# Reshaping a minibinder against an AMMECR1 domain protein

The starting design was a 66-residue minibinder that rested two helices, a strand and a loop against its target, a bacterial AMMECR1 domain-containing protein. All structures and outcomes here were computed rather than measured, so real binding may differ.

Target sequence: MNDIPAGARETLIDMARGAIERQFGMTVHHREQATGELAKWLARPGASFVTLTLDGRLRGCIGTLEAYRPLGQDVRDNAVLAAFHDRRFTPLRVAEYPGLHVEVSVLSAPEPMEVTSEADAIRQLRPGVDGVVLTEGSHRATYLPQVWDQLPDPHEFLSTLREKAGLAPDRWGPDTRLARYAVTAFEDTR

Starting design: MNETQKFLSSLSDEQREKLLTLVFASGLGVDEEGRFVNLFSGDDDVDENYDQYFKFMKRIFKKIFR

Co-folded model of the target and the binder:
Amino acid sequence: MNDIPAGARETLIDMARGAIERQFGMTVHHREQATGELAKWLARPGASFVTLTLDGRLRGCIGTLEAYRPLGQDVRDNAVLAAFHDRRFTPLRVAEYPGLHVEVSVLSAPEPMEVTSEADAIRQLRPGVDGVVLTEGSHRATYLPQVWDQLPDPHEFLSTLREKAGLAPDRWGPDTRLARYAVTAFEDTR
Amino acid sequence: MNETQKFLSSLSDEQREKLLTLVFASGLGVDEEGRFVNLFSGDDDVDENYDQYFKFMKRIFKKIFR
């Protein structure tokens, strides 16, 4: 995980909220543009997800697994998607906005795991720490680190991740690839 | 109600909350029709995998409550 610049929390939350407010046609107060290391960090390709909760319950969550655009833009776009285009929910209504809680999570780039076998992969995984991407041919799935809270056993973690990817739960072949990443969450203080 | 909705409705509030928290952490959601869908989208990977995600959800339930 790269060092997180000073001001990252406030700026990421402001970017997410501003993107949502613009969709409602609200007046978005001008904020100073990020400068220095924060501006550089936001301009790098980055992957994020935006989690919206209302009254302590999930209201929307959309994210990016693999970075393909500047982190700042990724946050703005995911905020809009989480608020208005998450198919689990109706679009956010303006009346809900004052009670909305926003969390922005930043994912590190997935790092390929050098594994010789499933048993070796199980030894290397760090329960409670690793986000994991599994790929085999066209089959692909990921788990956020939070999954470890319910599936602390790496064997079960991988077994169910394979099922999520559309593979047999015991599938391990020469084309199986794992990568791991870290997630840093920035919560709205409201 | 479809099979997913019937299953979720059969759970206690505590069971449902734990399961849906895990489904969320696995990058899945539940659409208006009560079907599991992919949350992590670059955009267009639409709901073609409903059966796959339902099978996944059933296995997850077995793991966390047995």

On the binder's second helix, L22 lay against target V147 and Q150, while A25 formed a backbone hydrogen bond with target L144. Binder S26 and L28 gathered around target K164, and F40 reached from a loop toward target F49 and T142. On the third helix, binder F56 nestled among target Y143, T160, E163 and K164, beside a salt bridge from binder R59 to target E163.

## The second helix and first strand

Step 1, F24->L + L39->G + F56->M, scored below the starting design. Binder F24 had rested on target L58 and C61, L39 had grazed the target strand around I62, and F56 had sat beside target Y143. The variant could not be placed reliably, so its contacts were unknown, and the loss could not be assigned to any one mutation.

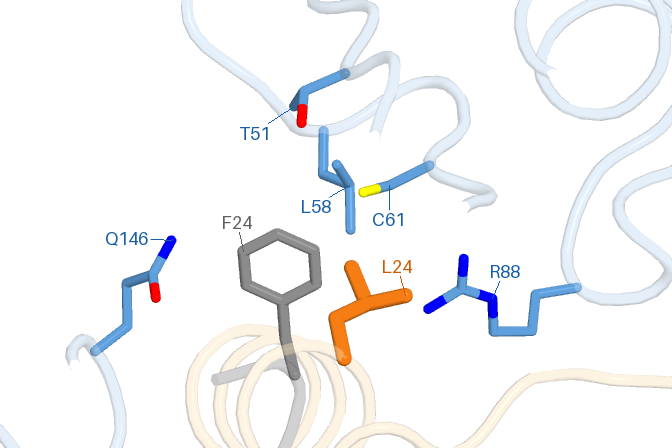
F24->L, with the old side chain in gray, the new one in orange, and target T51, L58, C61, R88 and Q146 in blue. These views use one predicted model apiece and draw its polar contacts as dashes; a bond that most other predictions lack is treated as absent in the text.

Step 2, V30->W, scored about level with the starting design. The valine, on the binder's first strand, had only brushed target R87 and R88. With no dependable pose for the variant, there was no telling where the much larger tryptophan went, and it was not kept.

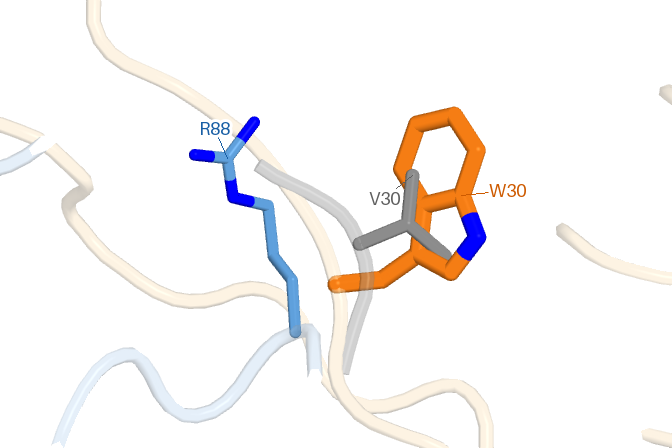
V30->W near target R88, with the variant laid onto the earlier design's pose.

In step 3, V30->I scored far above the starting design and became the best design so far. Isoleucine itself only grazed target R88, which hardly explained the gain. Elsewhere, however, binder K18 and F36 gained backbone hydrogen bonds to target Q150 and R87, respectively, and binder L22 reached target L151. Isoleucine keeps valine's strand-friendly branching and adds one carbon, so it may have helped the whole binder settle.

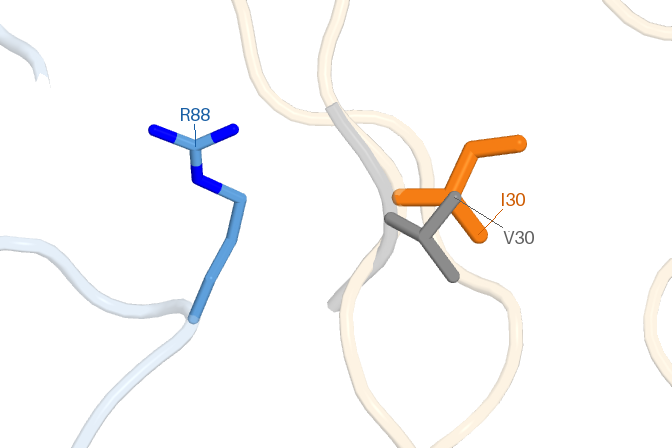
V30->I beside target R88.

## The helical face and an outlying loop

Step 4, L22->Y, scored far below the best design so far. Tyrosine kept leucine's contacts with target V147, Q150 and L151 and added a hydrogen bond to target Y143, while binder R66 gained a salt bridge to target E156. Yet the backbone hydrogen bonds of binder K18 and F36 disappeared, as did the packing of binder K63 against target E156. The larger ring may have shifted the helix, costing more than its new bond supplied.

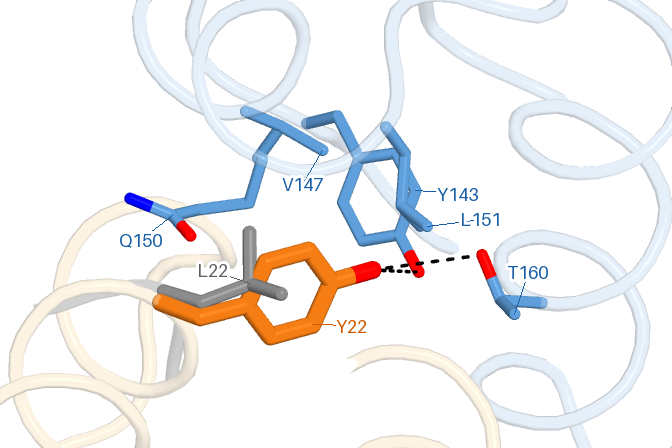
L22->Y among target Y143, V147, Q150, L151 and T160.

Step 5 combined L22->P + F56->L + K63->R and scored far below the best design so far. The original residues had met the target around V147, Y143 and E156, respectively, with K63 forming a salt bridge. No trustworthy pose emerged for the variant. Proline lacks the backbone hydrogen that a helix needs, making it a plausible culprit, but its effect was not isolated.

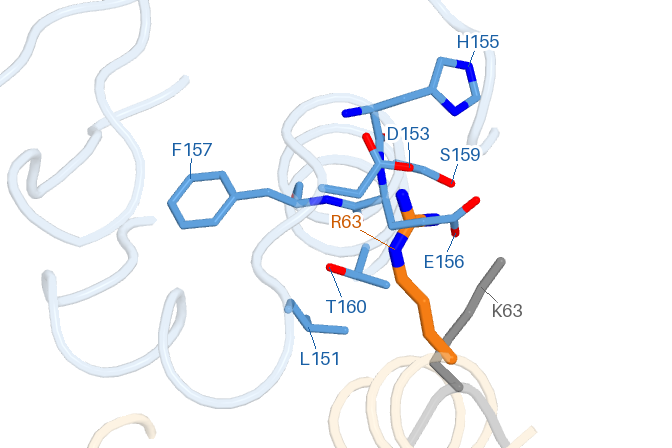
K63->R near target L151, D153, E156 and T160, with the variant laid onto the earlier design's pose.

E32->K, in step 6, scored on a par with the best design so far and was not retained. Neither side chain made lasting contact with the target from this binder loop, although binder F24 lost touch with target L58. The charge reversal probably mattered little because neither charge had a steady partner.

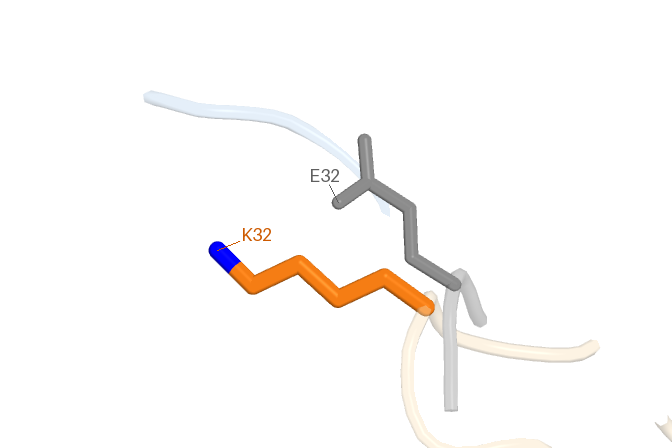
E32->K, with no target residue close enough to be drawn.

Step 7, F56->D, scored far below the best design so far. The phenylalanine had fitted against target Y143, T160, E163 and K164, whereas the variant's placement was uncertain. Aspartate removed a broad nonpolar surface and would have put a negative charge near target E163, either of which could have hurt.

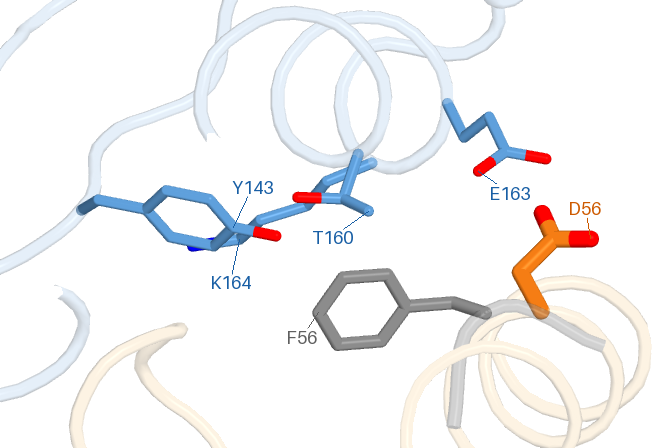
F56->D with target Y143, T160, E163 and K164.

## The edge near target R88

In step 8, F24->S scored above the best design so far and was carried forward with I30. The ring had lain against target L58 and C61, while serine only skimmed target R88 and L144. Binder D31 also lost its packing against target R88. Less contact thus accompanied a better result, perhaps because a small polar group suited the arginine's surroundings better than a bulky nonpolar one.

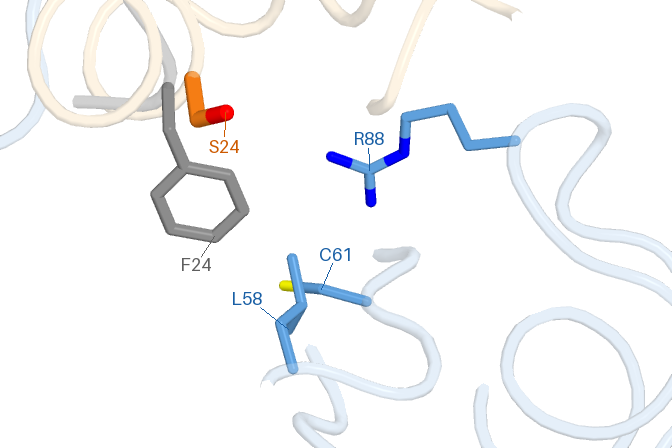
F24->S near target L58, C61 and R88.

Step 9 applied E32->K to this new background and scored about even with the best design so far. Where glutamate had no stable contact, lysine brushed target R87, R88 and T90, and binder D31 settled against target R87. These peripheral changes brought no clear benefit, so E32 stayed.

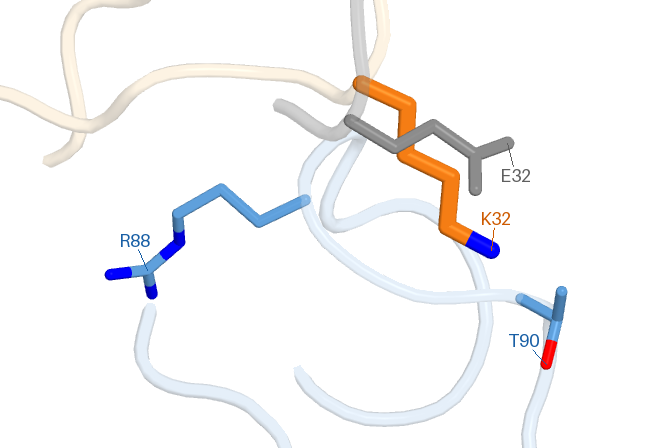
E32->K near target R88 and T90.

## Around target V147, Y143 and K164

Step 10, L22->A, scored below the best design so far. Leucine had spanned target V147, Q150 and L151, but alanine reached only Q150. Binder K63 picked up target L151, while binder K18 lost its hydrogen bond to target Q150 and binder Y53 left target K164. Together with the tyrosine result, this suggested that position 22 needed enough nonpolar bulk to cover the patch without crowding it.

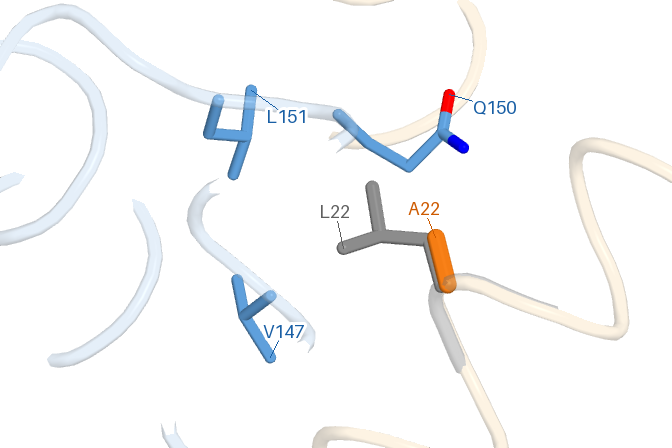
L22->A facing target V147, Q150 and L151.

With A25->L, step 11 scored much the same as the best design so far and was set aside. Leucine preserved the backbone hydrogen bond to target L144 and the contacts with target Q146 and V147, and added packing against L144. Losses elsewhere may have offset this: binder K18 and I64 gave up interactions with target Q150, and binder S26 no longer packed against target K164.

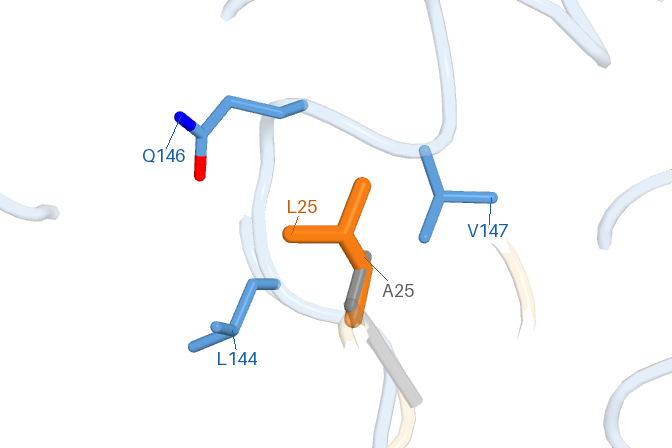
A25->L beside target L144, Q146 and V147.

Step 12, F56->A, scored far below the best design so far. In this background the ring had touched target Y143, T160 and K164, whereas alanine met only target E163. Binder Q52 moved its hydrogen bond from the backbone of target K164 to that of L167, and a new salt bridge from binder D43 to target R140 did not compensate. Since alanine is uncharged, losing the ring could also have accounted for much of the earlier aspartate result.

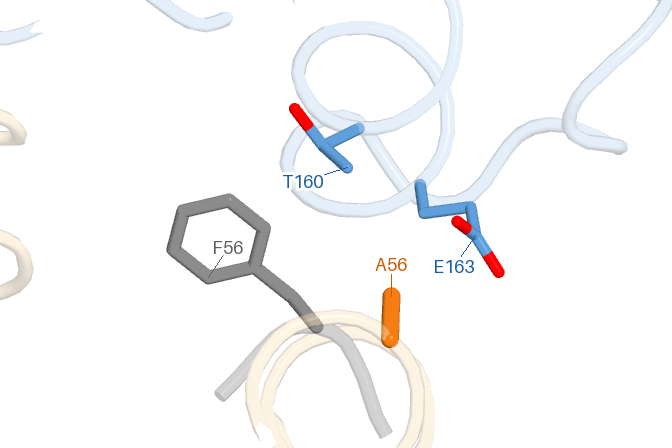
F56->A near target T160 and E163, with the old binder laid onto the new pose.

Step 13 brought together S26->Q + R35->W + S41->Q and scored far below the best design so far. Locally, each mutation looked harmless. Binder Q26 kept serine's contacts and added target V147. Binder W35 made no lasting contact but removed a positive charge from beside target R87. Binder Q41 kept the backbone bond to target G63 and added packing against target I62 and L81.

However, the backbone hydrogen bonds from binder A25 to target L144 and from binder K18 to target Q150 vanished, and binder L22 left target L151. A longer side chain at position 26 might have displaced the second helix, though the mutations were not tested separately.

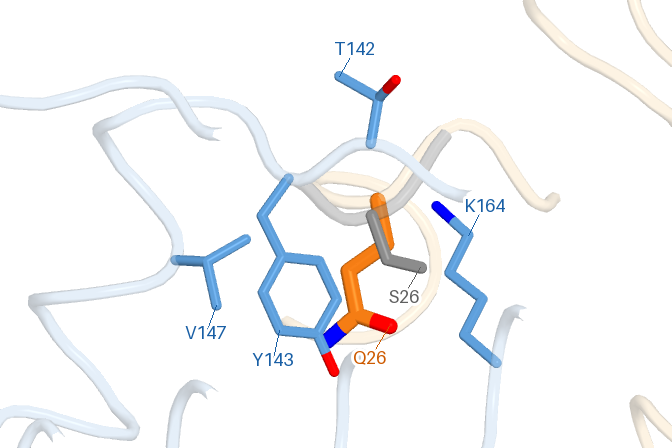
S26->Q among target T142, Y143, V147 and K164.

Step 14 brought together L28->M + D47->A + F56->W and scored above the best design so far, so all three mutations were carried forward. Binder M28 lay against target K164 as leucine had, and position 47 had no steady target contact before or after. Binder W56 kept the packing against target Y143 and K164, traded target T160 for E163, and formed a hydrogen bond to Y143. Tryptophan offers both an aromatic face and a hydrogen bond donor, an appealing explanation, but the gain belonged to the combination.

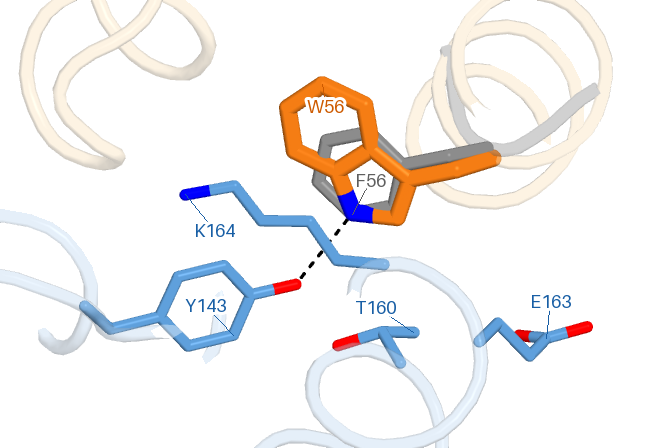
F56->W among target Y143, T160, E163 and K164.

Y53->F, in step 15, scored level with the best design so far and was not adopted. Both rings leaned on target K164, suggesting that the hydroxyl contributed little. Binder S41 and W56 gained hydrogen bonds to the backbone of target G63 and T160, respectively, while binder L22 lost contact with target V147.

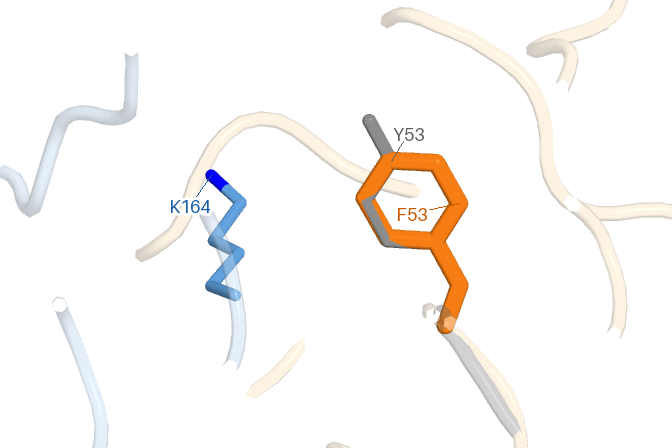
Y53->F beside target K164.

## The loop near target T64

Step 16, G42->D, scored about the same as the best design so far. Glycine had only grazed target L81, whereas aspartate touched target T64 and Y68 and formed hydrogen bonds to the backbone of target L65 and E66. Binder S41 also gained a bond to target G63. The cost of stripping water from a charged group may have cancelled these additions, and glycine stayed.

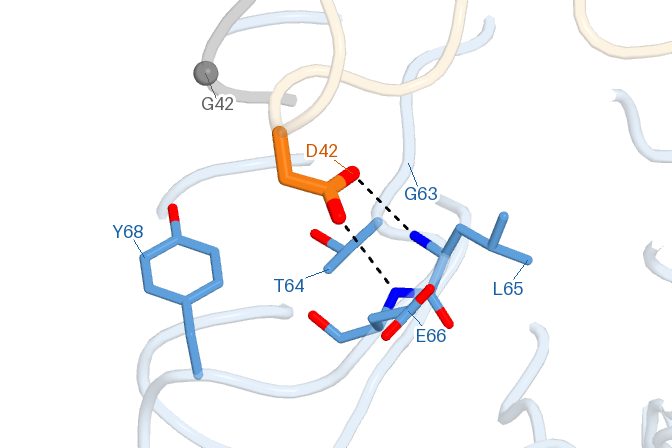
G42->D alongside target G63, T64, L65, E66 and Y68.

## The interface as a whole

The best design overall came from step 14. It carried F24->S + L28->M + V30->I + D47->A + F56->W and scored far above the starting design, with a confidently predicted interface.

Final design: MNETQKFLSSLSDEQREKLLTLVSASGMGIDEEGRFVNLFSGDDDVAENYDQYFKWMKRIFKKIFR

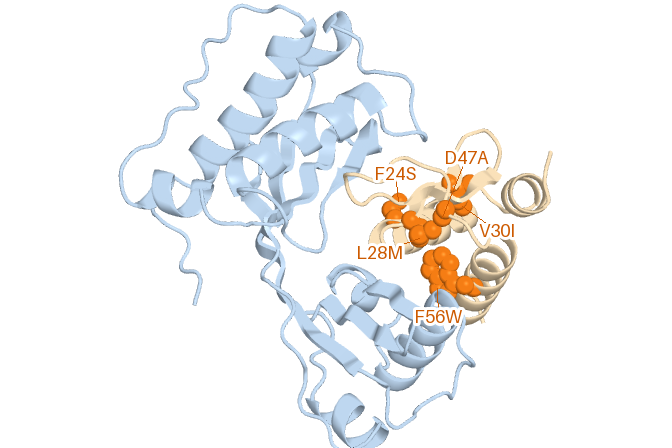
The final complex, with the target in pale blue, the binder in pale orange, and side chains that differ from the start as orange spheres.

The predictions favored a large aromatic residue at binder position 56, against target Y143 and K164: phenylalanine, or tryptophan alongside M28 and A47. At binder position 22 they favored a medium-sized nonpolar leucine across target V147, Q150 and L151. Isoleucine was preferred at binder position 30, apparently for indirect reasons, and serine at position 24, which formed a hydrogen bond to target R88 in the final model.

Small residues sufficed at binder positions 25 and 26, where backbone hydrogen bonds tied the helix to target L144 and K164. Binder F40 against target F49, and the salt bridge from binder R59 to target E163, appeared in both the starting and final models but were never varied.

The predictions argued against alanine or aspartate at position 56 and against alanine or tyrosine at position 22. Proline at 22 and glutamine at 26 were also suspect, though tried only in combinations. Overall, they favored keeping both helices seated around target Y143, V147 and K164 over collecting extra contacts at the edges.